A lone histidine sat among leucines and charged side chains on a helical face of the target, 4a-hydroxytetrahydrobiopterin dehydratase from Ottowia (the sequence may represent one domain). The binder was a nanobody of 114 residues. All structures and binding outcomes described here were computed, and none came from an experiment.

Target sequence: MSTLPGWRTTTLNAAPAIEKHWRLPGFRQAMALAQAVADLAEQLNHHPDLLVSYGHCTVRWTTHDAGGVTALDLDAARHTDALAERLGATAHTA

Starting nanobody: QVQLVESGGGLVQAEGSLRLSCLVSGDDFSLAILGWYRQAPGKQREFVARILMSGTTYYADSVRGRFTISKDNSKKTLYLQMGSLQPEDTAVYYCRLYSYGSYWGQGTQVTVSS

Predicted complex (target, then binder):
């Protein structure tokens, strides 16, 4: 994942995935990022796991039918980064 | 403030070729999902082709192998190279930009005569 800073492979799930954590000023802003990613997911017909808490949004991409991370997940991650930057989110290494 | 302007449409004989262009003004071109859609008379608008930020492309089955979507980030221009055109390809072709919102061009007419 040569162009995906801050995205980490999770190896503890039933299937491999990539995930990234974002920091935002509050809950409403974290929800706004989650909504933007949801809209992206609809455009791609491919959907992530989302976790929103106060000031944080976590996005996880994987392809369940393939049993792991595919090129589509990498593309989705790149688009997620662009959305997060536009919304003023900062990457957060958990 | 995003505006999309299509060009390159026209009348062409069956088996002919056309290249459509979509010039994008505004900031989001290189970060966007870009695509082409078409609407034939009496039909609903349908997906033709899509290109992602990475350059990965997707095509409707009806055009796969005949059409090629591409983009030039420096010129902020999206292209559709259409080959082996048939009368059923006759439609108004629309470009679309999706980034944080969805934007459409006004369309360009493609007419394929037999």
């Amino acid at each position: 994942m040569s162009t995906l800073p801050g995205w980490r492979t999770t190896t503890l799930n039933a299937a491999p995935a990539i995930e990234k954590h974002w920091r935002l000023p509050g809950f409403r802003q974290a929800m706004a990022l989650a909504q933007a990613v949801a809209d992206l997911a609809e455009q791609l017909n491919h959907h992530p796991d989302l976790l929103v808490s106060y000031g944080h949004c976590t996005v996880r991409w994987t392809t369940h039918d393939a049993g792991g991370v595919t090129a589509l997940d990498l593309d989705a991650a790149r688009h997620t980064d662009a959305l997060a930057e536009r919304l003023g989110a900062t990457a957060h290494t958990a | 403030q995003v505006q999309l302007v299509e060009s390159g449409g026209g009348l062409v004989q069956a088996e002919g070729s056309l290249r459509l262009s979509c010039l994008v003004s505004g900031d989001d071109f290189s970060l966007a999902i870009l695509g082409w859609y078409r609407q034939a008379p009496g039909k609903q608008r349908e997906f033709v082709a899509r290109i992602l930020m990475s350059g990965t492309t997707y095509y409707a089955d009806s055009v796969r192998g005949r059409f090629t979507i591409s983009k030039d980030n420096s010129k902020k221009t999206l292209y559709l190279q259409m080959g082996s055109l048939q009368p059923e390809d006759t439609a108004v072709y629309y470009c679309r930009l999706y980034s944080y919102g969805s934007y459409w061009g006004q369309g360009t007419q493609v007419t394929v005569s037999s």

Residues were numbered sequentially along each chain, without an antibody numbering scheme. Each variant was made from the template, meaning the best design up to that point, and compared with it. The starting nanobody, the first template, could not be placed on the target with confidence.

Met53 to Ile, in the binder's CDR2, was predicted to impair binding. The substitution exchanged a long, flexible side chain for one branched close to the backbone. Neither design docked reliably, so no contact could explain the loss, and Met53 stayed.

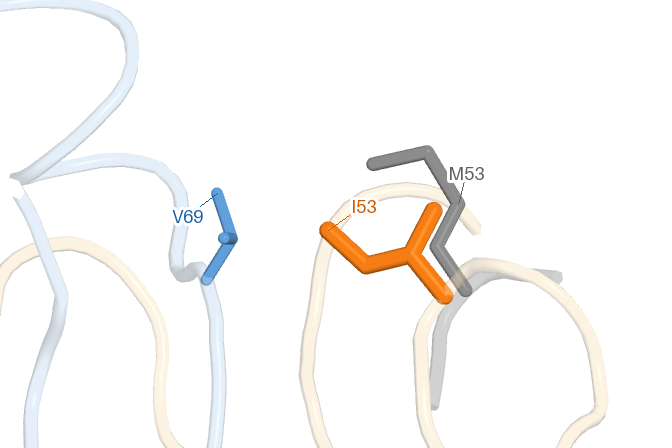
Met53 to Ile near target Val69, with the old binder laid onto the new pose, the old side chain in gray, the new in orange and target residues in blue. Each close-up shows one of several predicted models, with close polar atoms joined by dashes; the description keeps to bonds found in a majority of the models.

Leu31 to Ile, in CDR1, left computed binding about level. These side chains have the same size and similar hydrophobicity, differing in where they branch. The binder's position remained uncertain, and the template was unchanged.

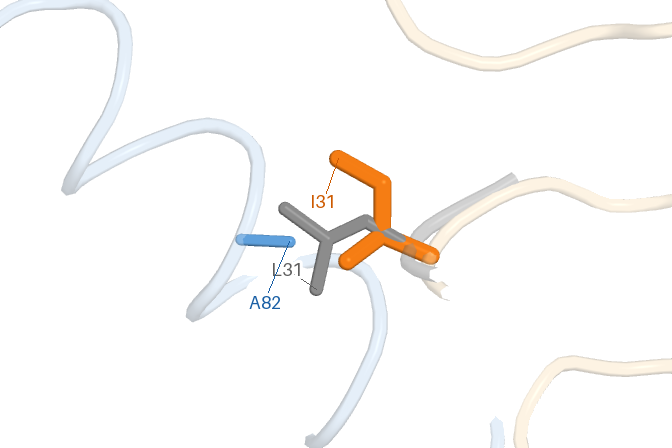
Leu31 to Ile, shown with target Ala82.

With Leu52 to Ile, in CDR2, predicted affinity fell. This was the same shift of a branch point, but with no dependable model of either complex, the cost could not be traced to any target residue. Leucine was kept.

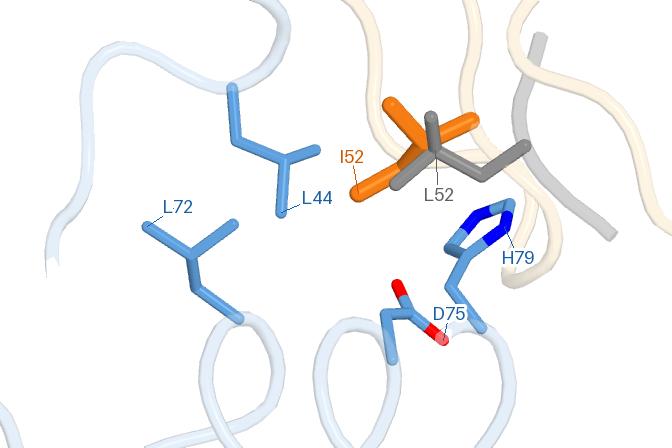
Leu52 to Ile, shown with target Leu44, Leu72, Asp75 and His79.

Leu31 to Val in CDR1, together with Tyr100 to Leu in CDR3, brought a predicted gain. A credible pose now emerged. The backbone of Val31 hydrogen-bonded to the target's His79, while Leu100 nestled against target Leu83, Arg86 and Leu87. Leucine plausibly suited this patch of hydrophobic side chains and the hydrocarbon stem of the arginine. Neither substitution was tried alone, so the credit could not be divided, and both entered the template.

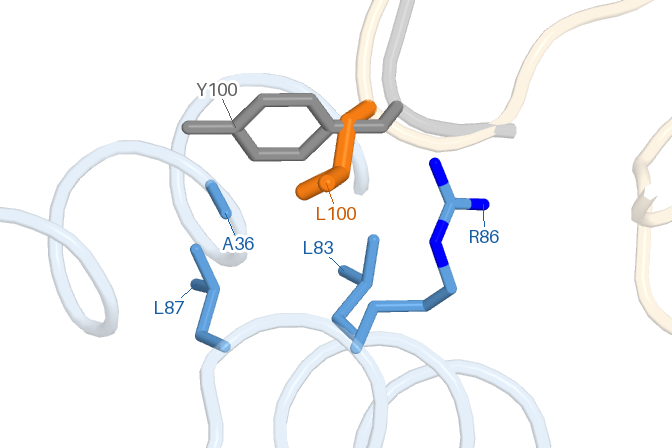
Tyr100 to Leu, shown with target Ala36, Leu83, Arg86 and Leu87.

Leu52 to Gly sent computed binding sharply down. In the template, this CDR2 leucine rested against the target's Leu44 and Asp75; with glycine, the model no longer settled on a pose. Removing the side chain probably left a hydrophobic surface uncovered and may also have loosened the loop. The variant was dropped.

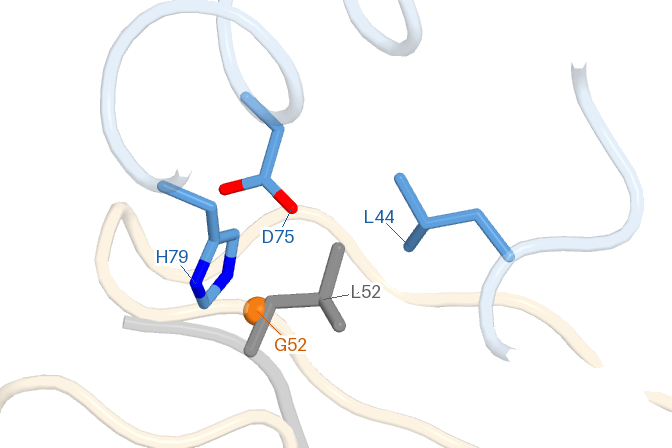
Leu52 to Gly, shown with target Leu44, Asp75 and His79.

Tyr98 to Met, in CDR3, was predicted to improve binding. The tyrosine had lain against target Asp39, Leu40 and Gln43 and hydrogen-bonded to the backbone of Leu40. Methionine retained only the packing with Asp39 and Gln43, and the binder's Ser99 also lost a hydrogen bond to target Arg86. The contacts therefore did not explain the gain, although a flexible chain may have fitted the helix surface more easily than a rigid ring. Met98 was carried forward.

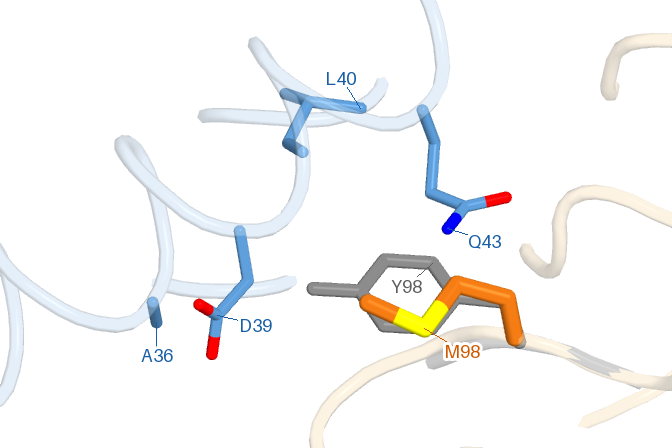
Tyr98 to Met, shown with target Ala36, Asp39, Leu40 and Gln43.

Met53 to Asp caused a large predicted loss. The CDR2 methionine had leaned on the target's Arg78 and His79, with its backbone hydrogen-bonded to His79, whereas the aspartate variant had no reliable placement. A nearby arginine might have seemed a good partner for an acid, but the position apparently needed nonpolar reach, and target Asp75 may have repelled the new charge. Methionine remained.

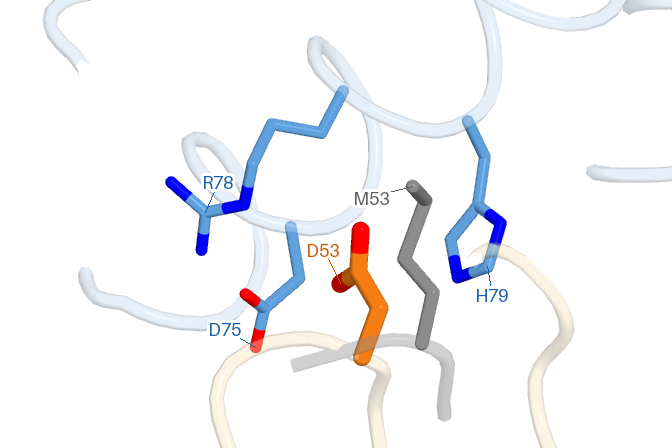
Met53 to Asp, shown with target Asp75, Arg78 and His79.

The Leu100 to Asp variant was predicted to bind far worse. The CDR3 leucine's packing against target Leu83, Arg86 and Leu87 gave way to an uncertain pose. Stripping water from a carboxylate to set it against leucines is costly, and the neighboring arginine evidently did not compensate. The template kept Leu100.

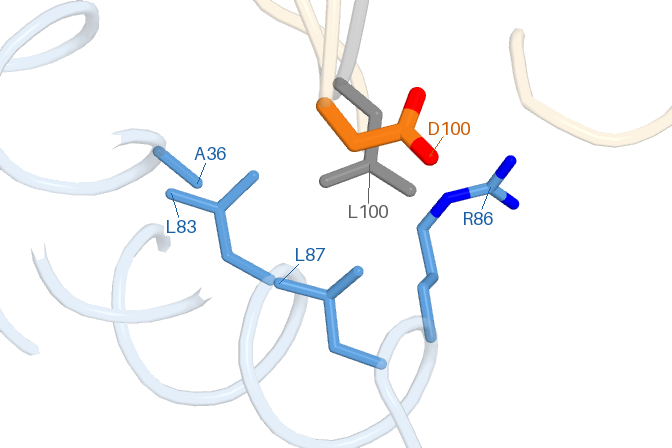
Leu100 to Asp, shown with target Ala36, Leu83, Arg86 and Leu87.

Predicted affinity fell steeply with Leu52 to Arg. The leucine's contacts with target Leu44 and Asp75 were not replaced by any dependable arrangement. Arginine could in principle have paired with Asp75, but a long, charged group was probably a poor substitute for compact hydrophobic packing beside Leu44. It was not adopted.

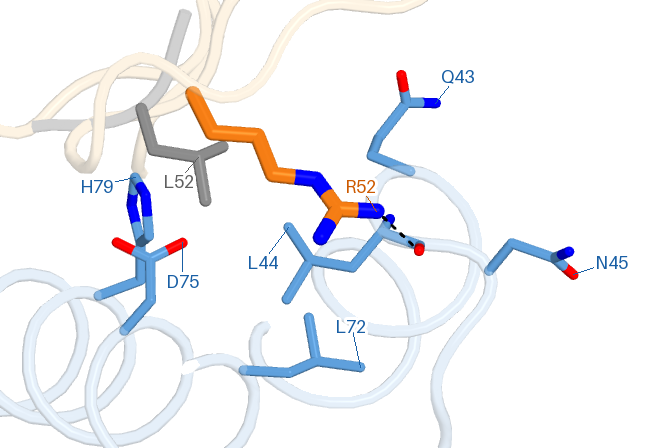
Leu52 to Arg, shown with target Gln43, Leu44, Asn45, Leu72, Asp75 and His79.

Computed binding went down with Met53 to Phe. Like methionine, phenylalanine lay against target Arg78 and His79 and preserved the backbone hydrogen bond to His79. The binder's Ser54 even gained a backbone hydrogen bond to target Asp75, so the contacts gave no clear reason for the decline. Alongside the isoleucine result, it suggested that shape and flexibility mattered as well as hydrophobicity. Met53 was retained.

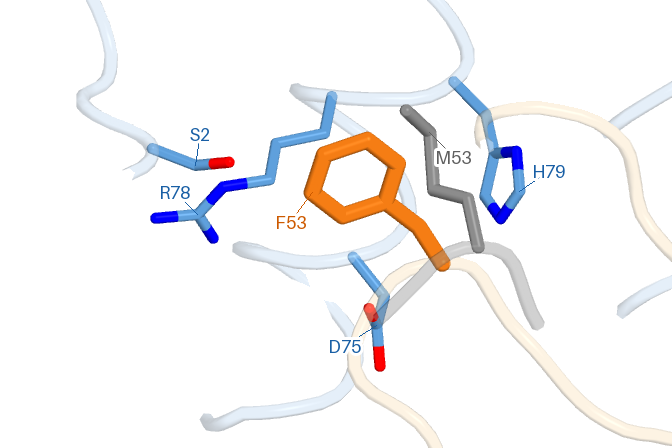
Met53 to Phe, shown with target Ser2, Asp75, Arg78 and His79.

Tyr58 to His, in CDR2, made no appreciable difference to predicted affinity. Either ring only grazed the target's Leu72, and a new contact between binder Ile33 and target Gln43 brought no evident benefit. Position 58 seemed to lie at the rim of the interface, where a smaller, more polar ring mattered little. The template kept tyrosine.

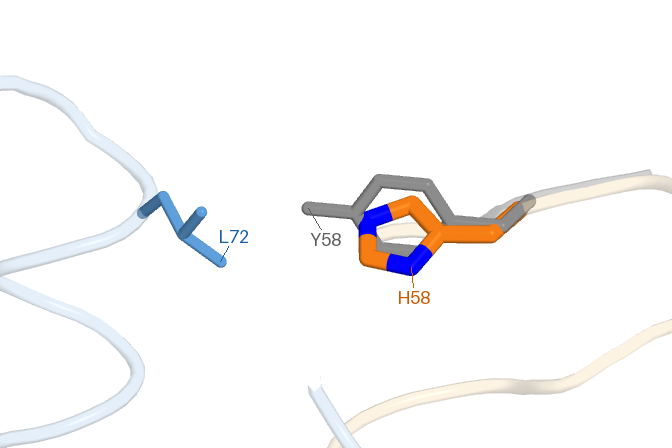
Tyr58 to His, shown with target Leu72.

Ala32 to His, in CDR1, was predicted to impair binding severely. Alanine had only brushed the target's His79. The new histidine reached target Arg86, lying against it and forming a hydrogen bond, but binder Leu100 lost its contact with target Leu83. The larger side chain may have shifted the binder, trading hydrophobic packing for a less valuable polar interaction. Ala32 stayed.

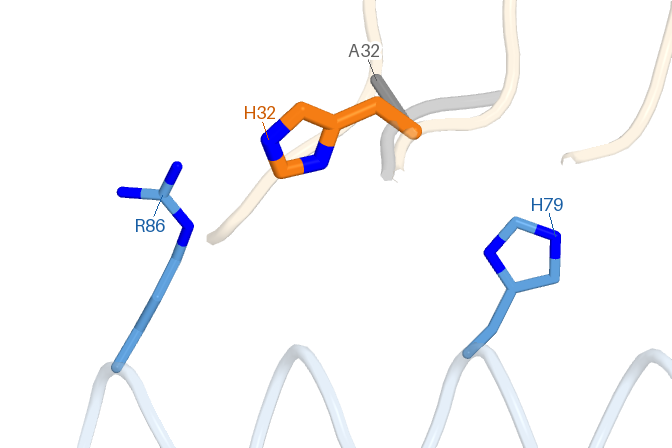
Ala32 to His, shown with target His79 and Arg86.

Arg50 to Phe in CDR2, combined with Leu100 to Met in CDR3, produced a large predicted loss. Arginine had made only glancing contact with target Gln43, and phenylalanine instead met target Leu44. Met100 covered target Leu83, Arg86 and Leu87 just as leucine had, while binder Ile33 gained contact with Gln43. These contacts did not account for the loss, nor could it be assigned to one substitution. Both were discarded.

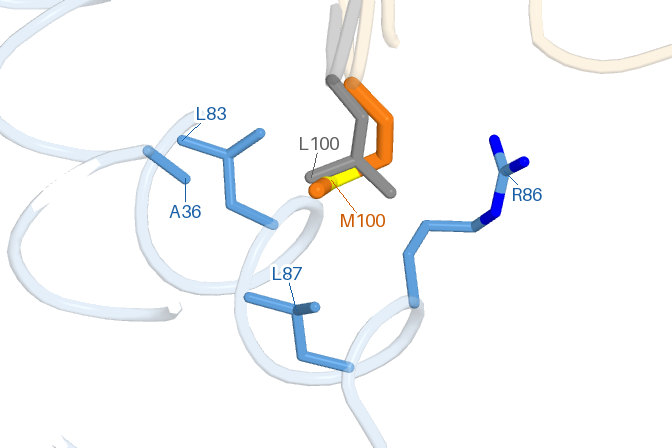
Leu100 to Met, shown with target Ala36, Leu83, Arg86 and Leu87.

With Leu52 to Asn, computed binding went down markedly. The leucine had bridged target Leu44 and Asp75, and the asparagine variant could not be docked convincingly. Asparagine roughly resembles leucine in outline but ends in a polar amide. Taken with glycine, arginine and isoleucine, it suggested that both leucine's nonpolar character and its particular shape counted. The template was unchanged.

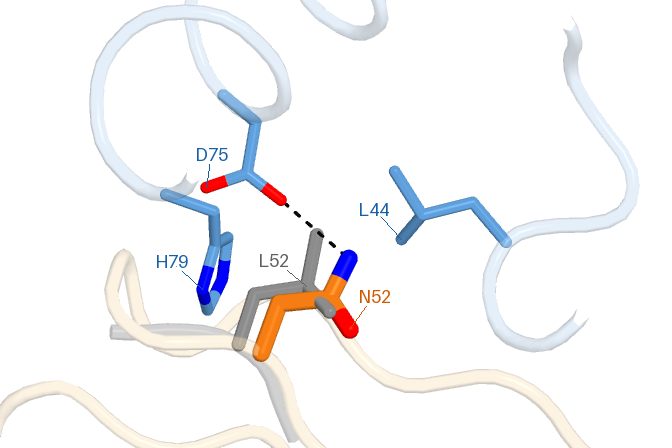
Leu52 to Asn, shown with target Leu44, Asp75 and His79.

A variant carrying Arg50 to Val and Thr56 to Ile, both in CDR2, was predicted to bind much worse. In the template, Arg50 skimmed target Gln43 and Thr56 hydrogen-bonded to target Asp75; the variant had no trustworthy pose. Isoleucine lacks threonine's hydroxyl, and valine is short and nonpolar, so either could have spoiled the fit to these polar residues. Their effects were not separated, and neither was kept.

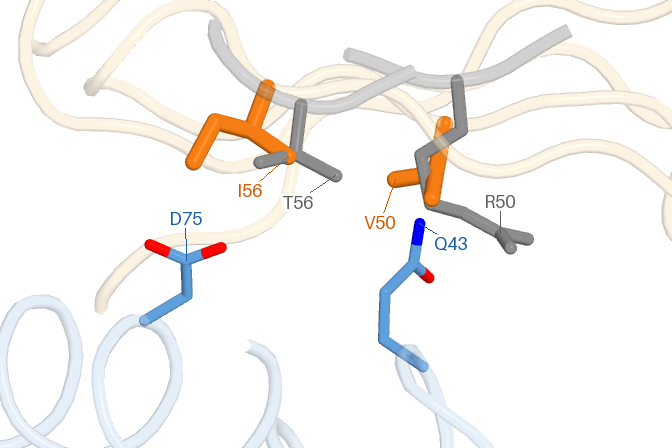
Thr56 to Ile and Arg50 to Val, shown with target Gln43 and Asp75.

Predicted affinity rose with Asp28 to Gln, in CDR1. The aspartate had formed a salt bridge with the target's Arg86. Glutamine lay against that arginine instead, and the binder's neighboring Asp27 took over the salt bridge. The loop thus kept a charge pair while adding packing, which may explain why removing an apparently useful acid helped. Gln28 joined the template.

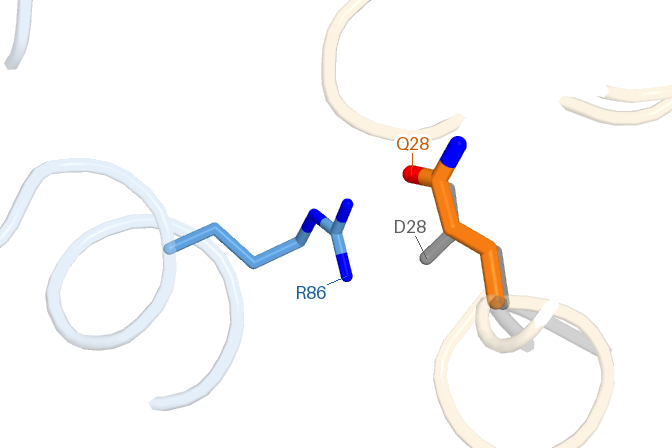
Asp28 to Gln, shown with target Arg86.

Arg50 to Gln gave a predicted gain. In this template, the CDR2 arginine hydrogen-bonded to the backbone of target Gln43, whereas glutamine bonded to its side chain. Amides can both donate and accept hydrogen bonds, and the shorter, neutral residue may have been easier to accommodate at the interface. A polar preference here was also compatible with the paired variants containing phenylalanine or valine. Gln50 was carried forward.

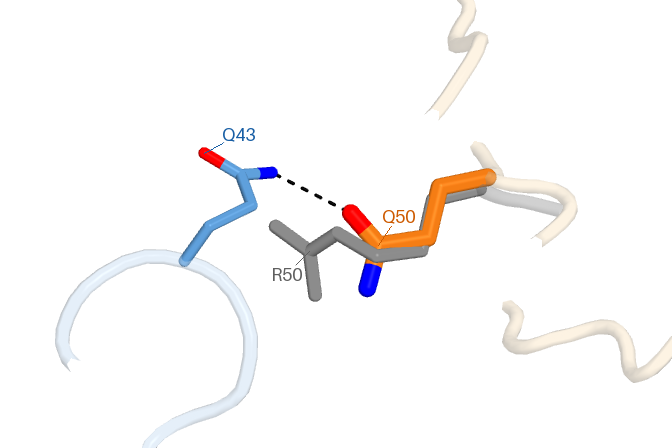
Arg50 to Gln, shown with target Gln43.

Asp27 to Asn in CDR1, made with Met53 to Val in CDR2, was predicted to impair binding greatly. The salt bridge from Asp27 to target Arg86 disappeared, and asparagine found no stable partner. Val53 kept methionine's contacts with target Arg78 and His79, including the backbone hydrogen bond, and also touched target Asp75, to which binder Ser54 gained a backbone hydrogen bond. The lost charge pair was a plausible cause, but every other replacement of Met53 had also been unfavorable, so valine may have contributed. Neither substitution was retained.

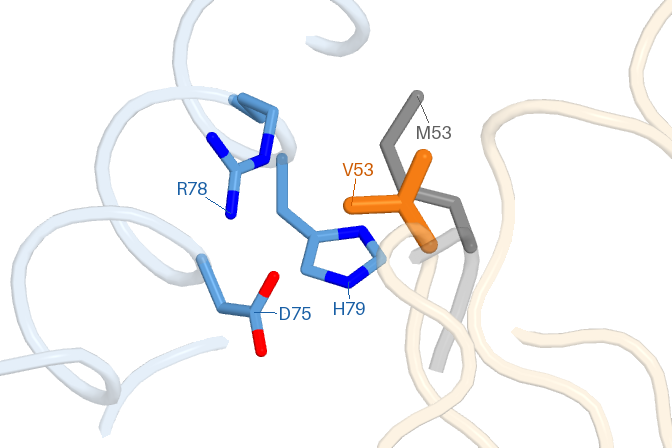
Met53 to Val, shown with target Asp75, Arg78 and His79.

The best design overall carried Asp28 to Gln, Leu31 to Val, Arg50 to Gln, Tyr98 to Met and Tyr100 to Leu. It was predicted to bind far better than the starting nanobody, and its interface was modelled with confidence.

Final nanobody: QVQLVESGGGLVQAEGSLRLSCLVSGDQFSVAILGWYRQAPGKQREFVAQILMSGTTYYADSVRGRFTISKDNSKKTLYLQMGSLQPEDTAVYYCRLMSLGSYWGQGTQVTVSS

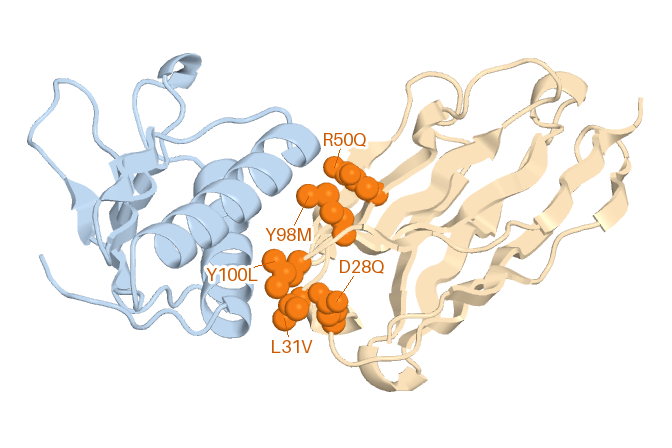
The whole final complex, with the target in pale blue, the binder in pale orange and side chains that differ from the start as orange spheres.

For this target, the predictions favored nonpolar side chains of particular shapes. Binder Leu52 covered target Leu44 and Asp75, and Met53 lay along Arg78 and His79; no replacement matched either. In the final model, binder Met98 met target Asp39, Leu40 and Gln43, while Leu100 met Arg86 and Leu87. Binder Val31 touched target Ala82, and the untested Ile33 contacted Gln43, Leu44 and His79.

Around that packing, the predictions favored well-placed polar partners. Target Arg86 took an acid at binder position 27 and a neutral glutamine at 28. Target Gln43 hydrogen-bonded to binder Gln50, framework Tyr37 and CDR3 Arg96, and target Asp75 to the small hydroxyl-bearing residues Ser54 and Thr56, although of these only position 50 was varied alone. The target's His79 bonded to the binder's backbone at positions 31 and 53.

The predictions argued against charge at binder positions 52, 53 and 100, even beside an opposite charge on the target, against glycine or asparagine at 52, and against histidine's bulk at 32. Less certainly, since the evidence came from paired substitutions, they disfavored hydrophobic residues at 50 and 56 and loss of the acid at 27. Throughout, the fit of a side chain appeared to matter more to predicted binding than simply adding contacts.